Interviewer: The target is a tRNA intron endonuclease catalytic domain-containing protein from Thermoprotei, possibly just one domain of it.

Target sequence: MGKCNEARLHENKLECVDSEEALDFFDAVYRAKKGSLKIKDNEGKELSWFEVIFNRAKEEPNTWILFSVYYDLRERGRSVREGPFPNTLELISNEKPYAFVFVVEETVKFEIVNLVQWLDLSRRFGREVIVAIVDKHGDVSYYSMERFS

Starting binder: NLGDAVTIRVTRDPETGAASLQIFFPHDAKTPEERREQKRVQRARTAAGFEEILVEYAGLRVRVRPIFQ

A model of the two together, with the target as the first chain:
Amino acid sequence: MGKCNEARLHENKLECVDSEEALDFFDAVYRAKKGSLKIKDNEGKELSWFEVIFNRAKEEPNTWILFSVYYDLRERGRSVREGPFPNTLELISNEKPYAFVFVVEETVKFEIVNLVQWLDLSRRFGREVIVAIVDKHGDVSYYSMERFS
Amino acid sequence: NLGDAVTIRVTRDPETGAASLQIFFPHDAKTPEERREQKRVQRARTAAGFEEILVEYAGLRVRVRPIFQ
Repeated sequence: MGKCNEARLHENKLECVDSEEALDFFDAVYRAKKGSLKIKDNEGKELSWFEVIFNRAKEEPNTWILFSVYYDLRERGRSVREGPFPNTLELISNEKPYAFVFVVEETVKFEIVNLVQWLDLSRRFGREVIVAIVDKHGDVSYYSMERFS
Repeated sequence: NLGDAVTIRVTRDPETGAASLQIFFPHDAKTPEERREQKRVQRARTAAGFEEILVEYAGLRVRVRPIFQ
């Protein structure tokens, strides 16, 4: 089974055209940014990774910050995928997800009830809680959060 | 390194009464109160010799630890 070298963007979804590989959106954009995958629209025009994120961000504005953290984690050598909840990524080790990464911007307020929900969700799924904080310069800092006693 | 401390601030929305948590870096504090909070947290971490912060608010106890340094 060959790796995908070319994908088509249709309605903000990426489908491989030269193999049967199922594409994860952020992985495909990452590979395009690294130069190992080409993305084209329905008319055959080549799109940059930036244009692909821009198009999705028109409907899902959080796409930019989410990809920023995705990219940072991939550059750190982490195995990561888009998570099942808004603004969430998942970290994977030994083919098993082990942590939710909740992505927030520096200085943006969030309610403490949301933190409780994140802790409860992660416990229910057997996941660690990580909060990724993106500062105004685009740098990402990571913090584990653990409820105790 | 004084610039690495995380500041955690708990505030109450005067309109709804909801408690909110705000996390920010020391160098991005916008008010004198925020800057005093940054210094307090940073001083506590330095004195303890740990990079672990304990947050307690309204019965919620959370241990916060920087990772992926």

Designer: All structures and binding outcomes here are computed predictions, and none has been measured.

Interviewer: The first trial changes the binder's Ala19 to Pro, Leu21 to Ile and Phe25 to His. What happens?

Designer: Predicted affinity is about the same, so the starting design remains the current lead. In the binder's second strand, Ile21 adds contact with target Leu115, but proline lacks an amide hydrogen, and position 19 loses its backbone hydrogen bond to target Ile112. In the following loop, His25 gives up contact with target Asp135 and Ser141. These effects may offset one another.

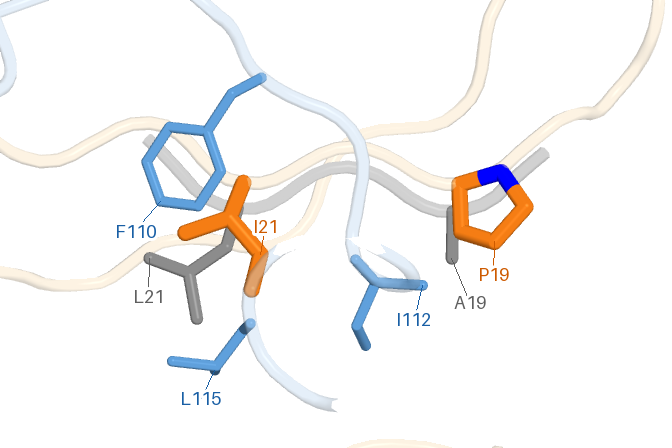
Leu21 to Ile and Ala19 to Pro beside target Phe110, Ile112 and Leu115, with old side chains gray, new ones orange and target residues blue. Dashes in these pictures mark polar contacts in a single prediction; the text goes by what most predictions agree on, which may be fewer bonds.

Interviewer: What about Ser20 to Lys, Phe25 to His and Val62 to His?

Designer: That is a large predicted loss, with no reliable binding arrangement. Val62, in the third strand, lies against target Met145, a greasy spot that may suit polar histidine poorly. Ser20 only grazes the target, and His25 also appears in the neutral first trial.

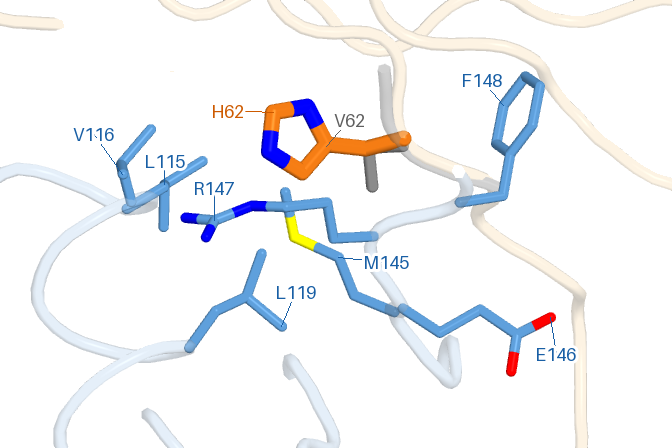
Val62 to His near target Leu115, Leu119 and Met145.

Interviewer: And Phe25 to Gln, Val62 to His and Arg63 to Asn?

Designer: Predicted affinity falls sharply, and the complex is again uncertain. The recurrence of His62 makes it a suspect. However, Asn63 also cannot reproduce arginine's salt bridge to target Glu146, and Gln25 removes a ring resting against target Glu106, Asp135 and Ser141.

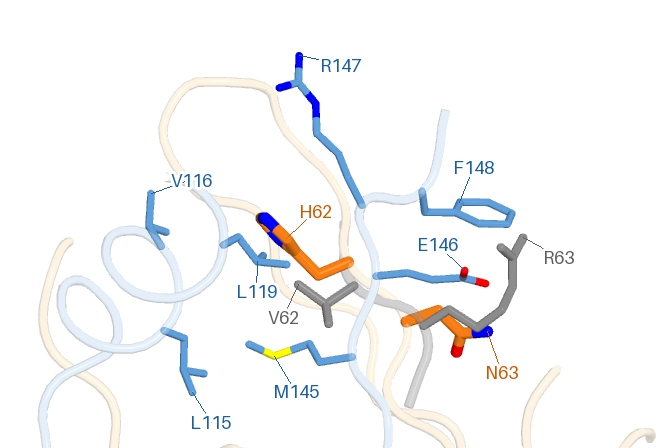
Val62 to His and Arg63 to Asn near target Met145, Glu146 and Phe148.

Interviewer: How do Leu21 to Val, Leu54 to Gly and Arg63 to Lys fare?

Designer: They are expected to hurt, and the binder has no dependable placement. Valine offers less surface to target Phe110 and Ile112. Glycine removes Leu54's contact with target Phe148 and may loosen the binder's helix. Lysine keeps the charge at 63, though with a different shape.

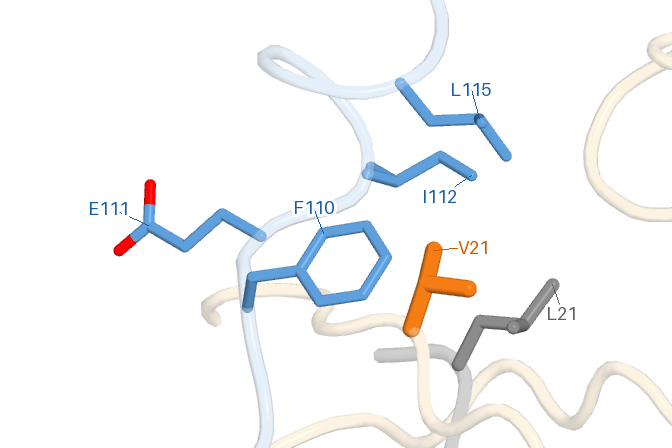
Leu21 to Val beside target Phe110, Ile112 and Leu115.

Interviewer: Suppose we take Gln22 to Tyr, Arg61 to Leu and Arg65 to His.

Designer: Predicted affinity decreases, with no clear docking to inspect. In the current lead, Gln22 hydrogen-bonds to the backbone of target Thr107, while Arg61 and Arg65 pair through their backbones with target Phe148 and Ser144. Such pairing is possible for the replacements too, so their side chains may be the problem.

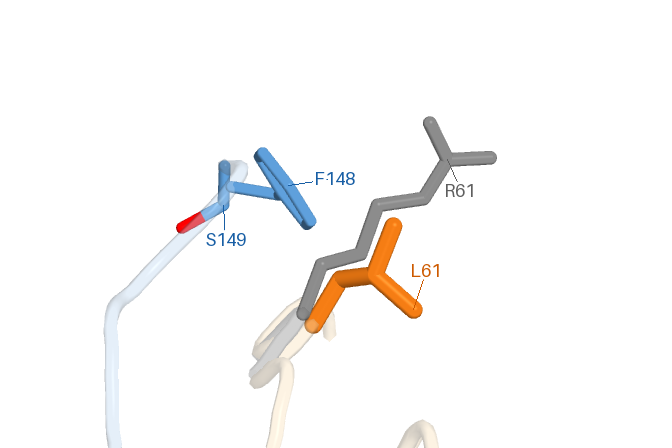
Arg61 to Leu beside target Phe148 and Ser149.

Interviewer: What comes of Ala19 to Phe, Tyr57 to Ile and Phe68 to Ile?

Designer: This is expected to be a weaker binder, and its position is unresolved. Phe68, in the binder's tail, nestles among target Leu73, Arg78, Leu91, Ile130 and Tyr142, a pocket that isoleucine may fill less well. Ala19 and the helix's Tyr57 both meet target Ile112, so reshaping them could also contribute.

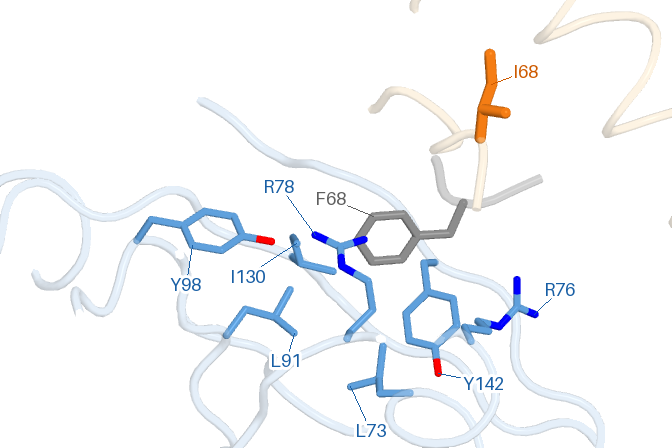
Phe68 to Ile among target Leu73, Arg78, Leu91, Ile130 and Tyr142.

Interviewer: What do Val6 to Ile, Gln22 to Asn and Val62 to Leu do?

Designer: Predicted affinity hardly moves, and the current lead stays. Ile6 keeps its loop in contact with target Tyr143. The shorter Asn22 loses the hydrogen bond to target Thr107 but still touches it, and Leu62 only brushes target Met145. Neither original interaction looks indispensable.

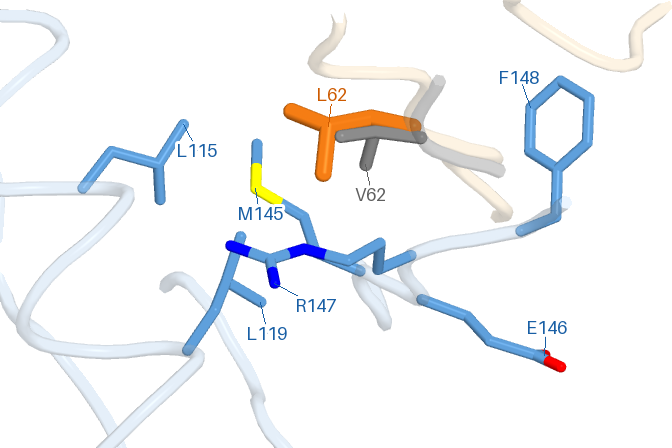
Val62 to Leu near target Leu115, Leu119 and Met145.

Interviewer: How about Asp4 to Asn, Leu60 to Lys and Arg65 to Lys?

Designer: The result is a predicted loss, without a trustworthy complex. Leu60, in a loop, rests against target Val116 and Arg147, so lysine could put a positive charge beside both a hydrophobic residue and another positive charge. Asp4 has no lasting target contact, and Lys65's share is unknown.

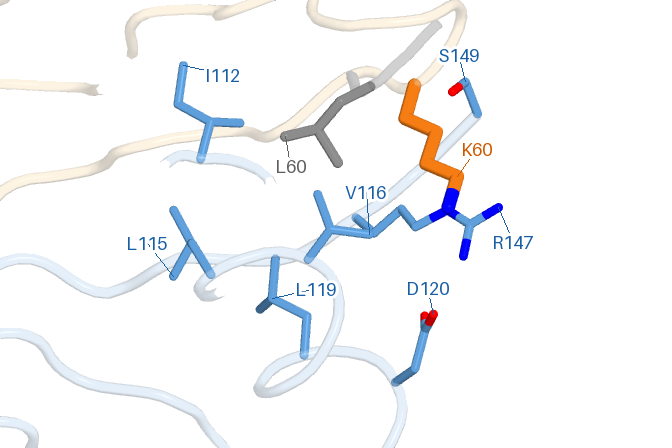
Leu60 to Lys near target Val116 and Arg147.

Interviewer: And Val6 to Met, Val10 to Ile and Ala19 to Gly?

Designer: They give a large predicted gain, and this becomes the current lead. The mutated positions keep their partners: Met6 touches target Tyr143, Ile10 in the first strand touches target Ile112, and Gly19 retains the backbone bond to Ile112. Elsewhere, the binder's Pro32 meets target His137, Arg36 forms a salt bridge with target Asp139, and Lys39 hydrogen-bonds to target Ser141. The binder may seat better overall, but the contacts don't show which mutation is responsible.

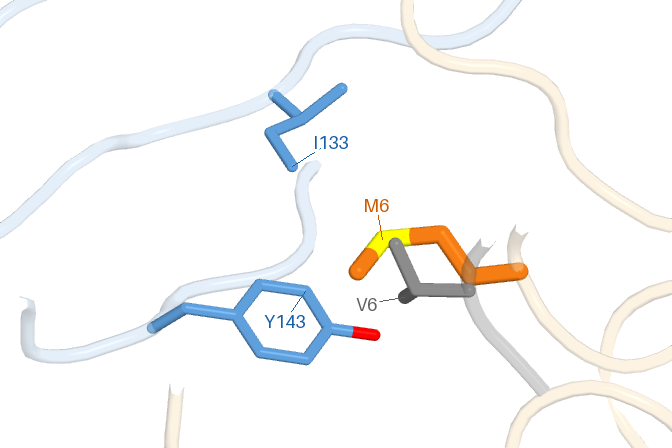
Val6 to Met beside target Ile133 and Tyr143.

Interviewer: From that design, what follows Met6 to Glu, Ile10 to Leu and Phe24 to Val?

Designer: Predicted affinity is much lower, and the binder shifts. Glu6 now meets target Ile112, Leu10 moves to target Ile133 and Tyr143, and Val24 loses Phe24's contact with target Thr107. Binder residues 19 and 21 lose their backbone bonds to target Ile112 and Phe110. A charge at the previously hydrophobic position 6 may encourage this rearrangement.

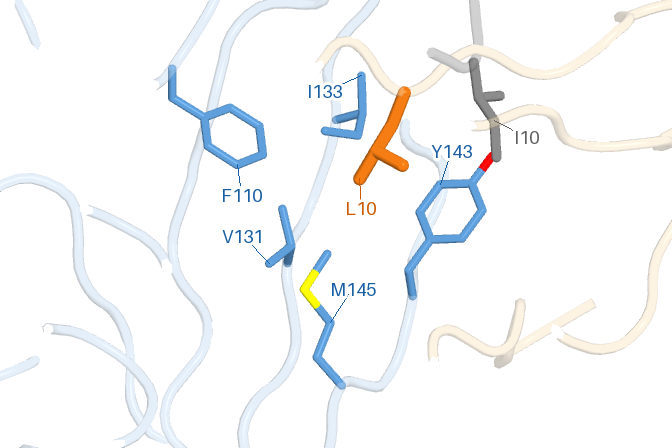
Ile10 to Leu near target Ile133 and Tyr143, with the old binder laid onto the new pose.

Interviewer: What about Thr11 to Tyr, Gln22 to Tyr and Phe68 to Glu?

Designer: These are expected to hurt badly, leaving no credible docking. Glutamate would replace the ring in a largely hydrophobic pocket, probably a poor trade despite target Arg76 and Arg78 nearby. Thr11 only skims target Lys109, but Tyr22 appears in a predicted loss again, so the cause remains uncertain.

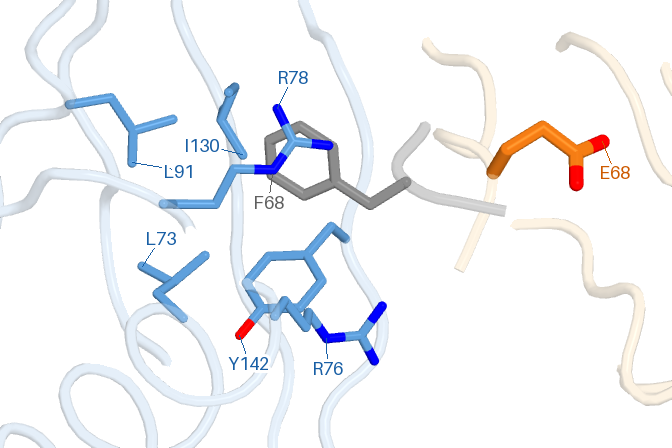
Phe68 to Glu among target Leu73, Arg76, Arg78, Leu91, Ile130 and Tyr142.

Interviewer: How do Leu21 to Ile, Gln22 to Phe and Ile67 to His compare?

Designer: Predicted affinity decreases steeply. Ile21 adds target Ile112 and Leu115 to its contacts, and His67 keeps its predecessor's partners, target Ile130, Tyr142 and Tyr143. Phe22 loses the hydrogen bond to target Thr107, but so does Asn22 in a neutral trial. The binder's Arg43 also loses a hydrogen bond to target Tyr142. The contacts don't readily explain so large a drop.

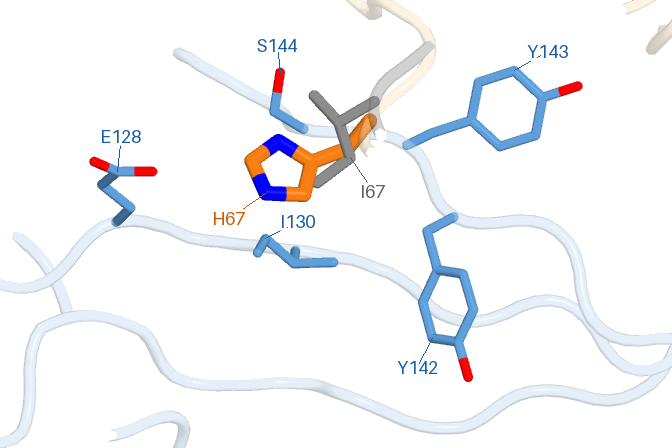
Ile67 to His near target Ile130, Tyr142 and Tyr143.

Interviewer: And Leu21 to Ile with Val62 to Ala and Ile67 to Ala?

Designer: Predicted affinity increases greatly, making this the current lead. Ile21 again touches target Phe110, Ile112 and Leu115. Ala62 gives up target Met145, and Ala67 gives up target Ile130 and Tyr143 while keeping its backbone bond to Tyr142. The binder's His27 gains a hydrogen bond to target Glu106. Since Ile21 also occurs in neutral and losing trials, the combination seems to matter, perhaps because smaller side chains let the binder settle differently.

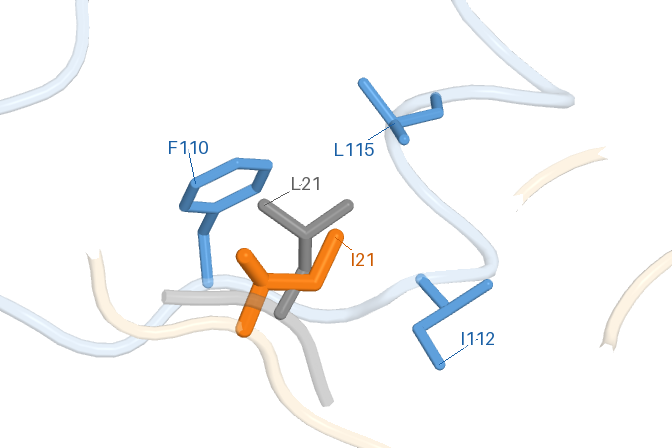
Leu21 to Ile beside target Phe110, Ile112 and Leu115.

Interviewer: On that design, what do Gly3 to Ala, Phe25 to Leu and Ala62 to Val do?

Designer: They bring a large predicted loss, even though Val62 regains target Met145. Position 3 still has no stable target contact, and Leu25 trades target Asp135 for Ser141. The binder's His27 loses target Lys136 and His137, and Lys39 loses its salt bridge to target Asp139. Weaker engagement of that polar patch may outweigh the restored contact.

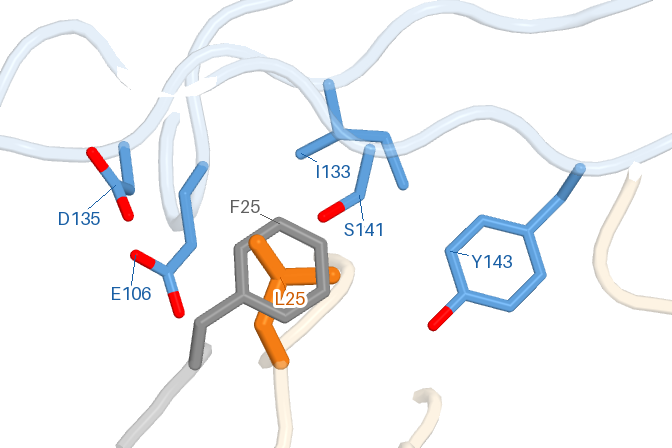
Phe25 to Leu near target Glu106, Ile133, Asp135 and Ser141, with the old binder laid onto the new pose.

Interviewer: What of Gln22 to Asn, Phe50 to Met and Arg63 to Tyr?

Designer: The variant is expected to be a far weaker binder, with no well-defined placement. Phe50 reaches from the helix to target Phe110, Val131, Ile133 and Tyr143, and flexible methionine may cover that hydrophobic surface less well. Tyr63 also changes the side chain against target Phe148. Asn22 is less suspect, given its neutral trial.

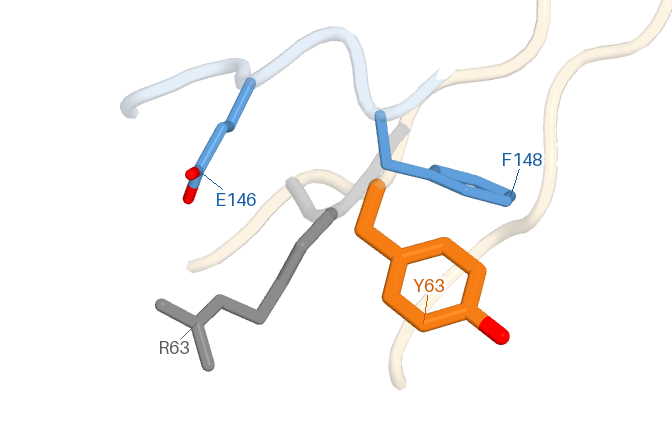
Arg63 to Tyr beside target Glu146 and Phe148.

Interviewer: And Ile21 to Val, His27 to Glu and Phe50 to Gly?

Designer: Predicted affinity is far lower, and the docking is unreliable. Valine trims one hydrophobic contact surface and glycine removes another. Glu27 would put a negative charge beside target Glu106 and Asp135, where histidine fits in the current lead. Any of these could contribute.

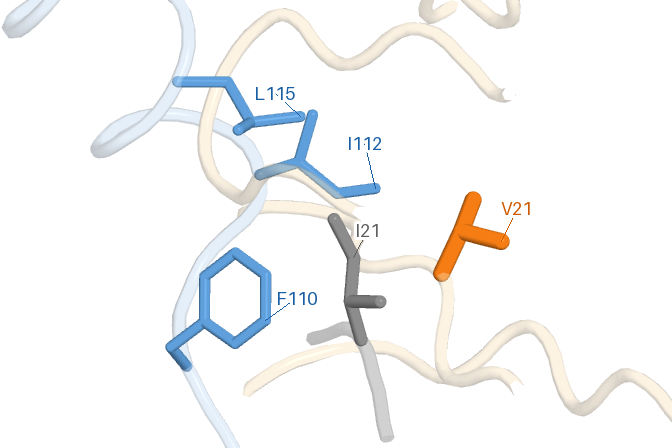
Ile21 to Val beside target Phe110, Ile112 and Leu115, with the variant laid onto the earlier design's pose.

Interviewer: Which design comes out best overall?

Designer: The one from the thirteenth trial, carrying Val6 to Met, Val10 to Ile, Ala19 to Gly, Leu21 to Ile, Val62 to Ala and Ile67 to Ala. Its predicted affinity is much higher than the starting design's, and its modelled interface is confident.

Final binder: NLGDAMTIRITRDPETGAGSIQIFFPHDAKTPEERREQKRVQRARTAAGFEEILVEYAGLRARVRPAFQ

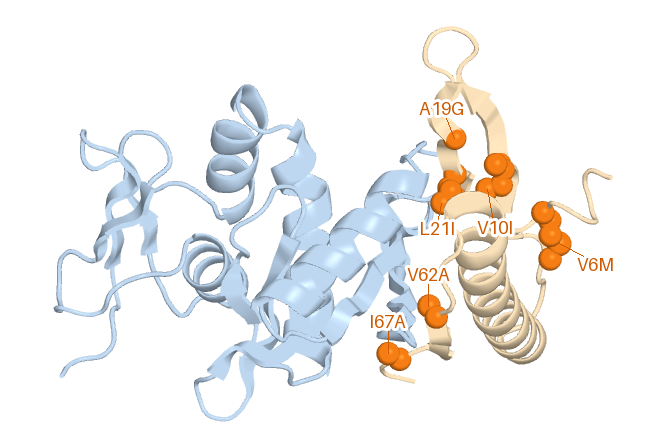
The whole final complex, with the target pale blue, the binder pale orange and side chains that differ from the start as orange spheres.

Interviewer: What does this target want from a binder?

Designer: The predictions favor backbone pairing along two stretches: binder residues 19, 21 and 23 with target Ile112, Phe110 and Thr107, and binder residues 61, 63, 65 and 67 with target Phe148, Glu146, Ser144 and Tyr142. Between them, they favor hydrophobic side chains at binder positions 10, 21, 23, 54 and 60, with phenylalanine at 50. Phe68 fills the pocket by target Leu73 and Tyr142, while Phe25, His27 and Lys39 engage the polar patch around target Glu106, Asp135 and Asp139. Small residues at 19, 62 and 67 suit the best combination.

Because the mutations always come in groups, individual effects remain inferences. The predictions lean against charges at binder positions 6, 60 and 68, an acid at 27, histidine at 62, aromatic rings at 22, valine at 21, glycine at 50 or 54, and replacing Arg63 or Arg65.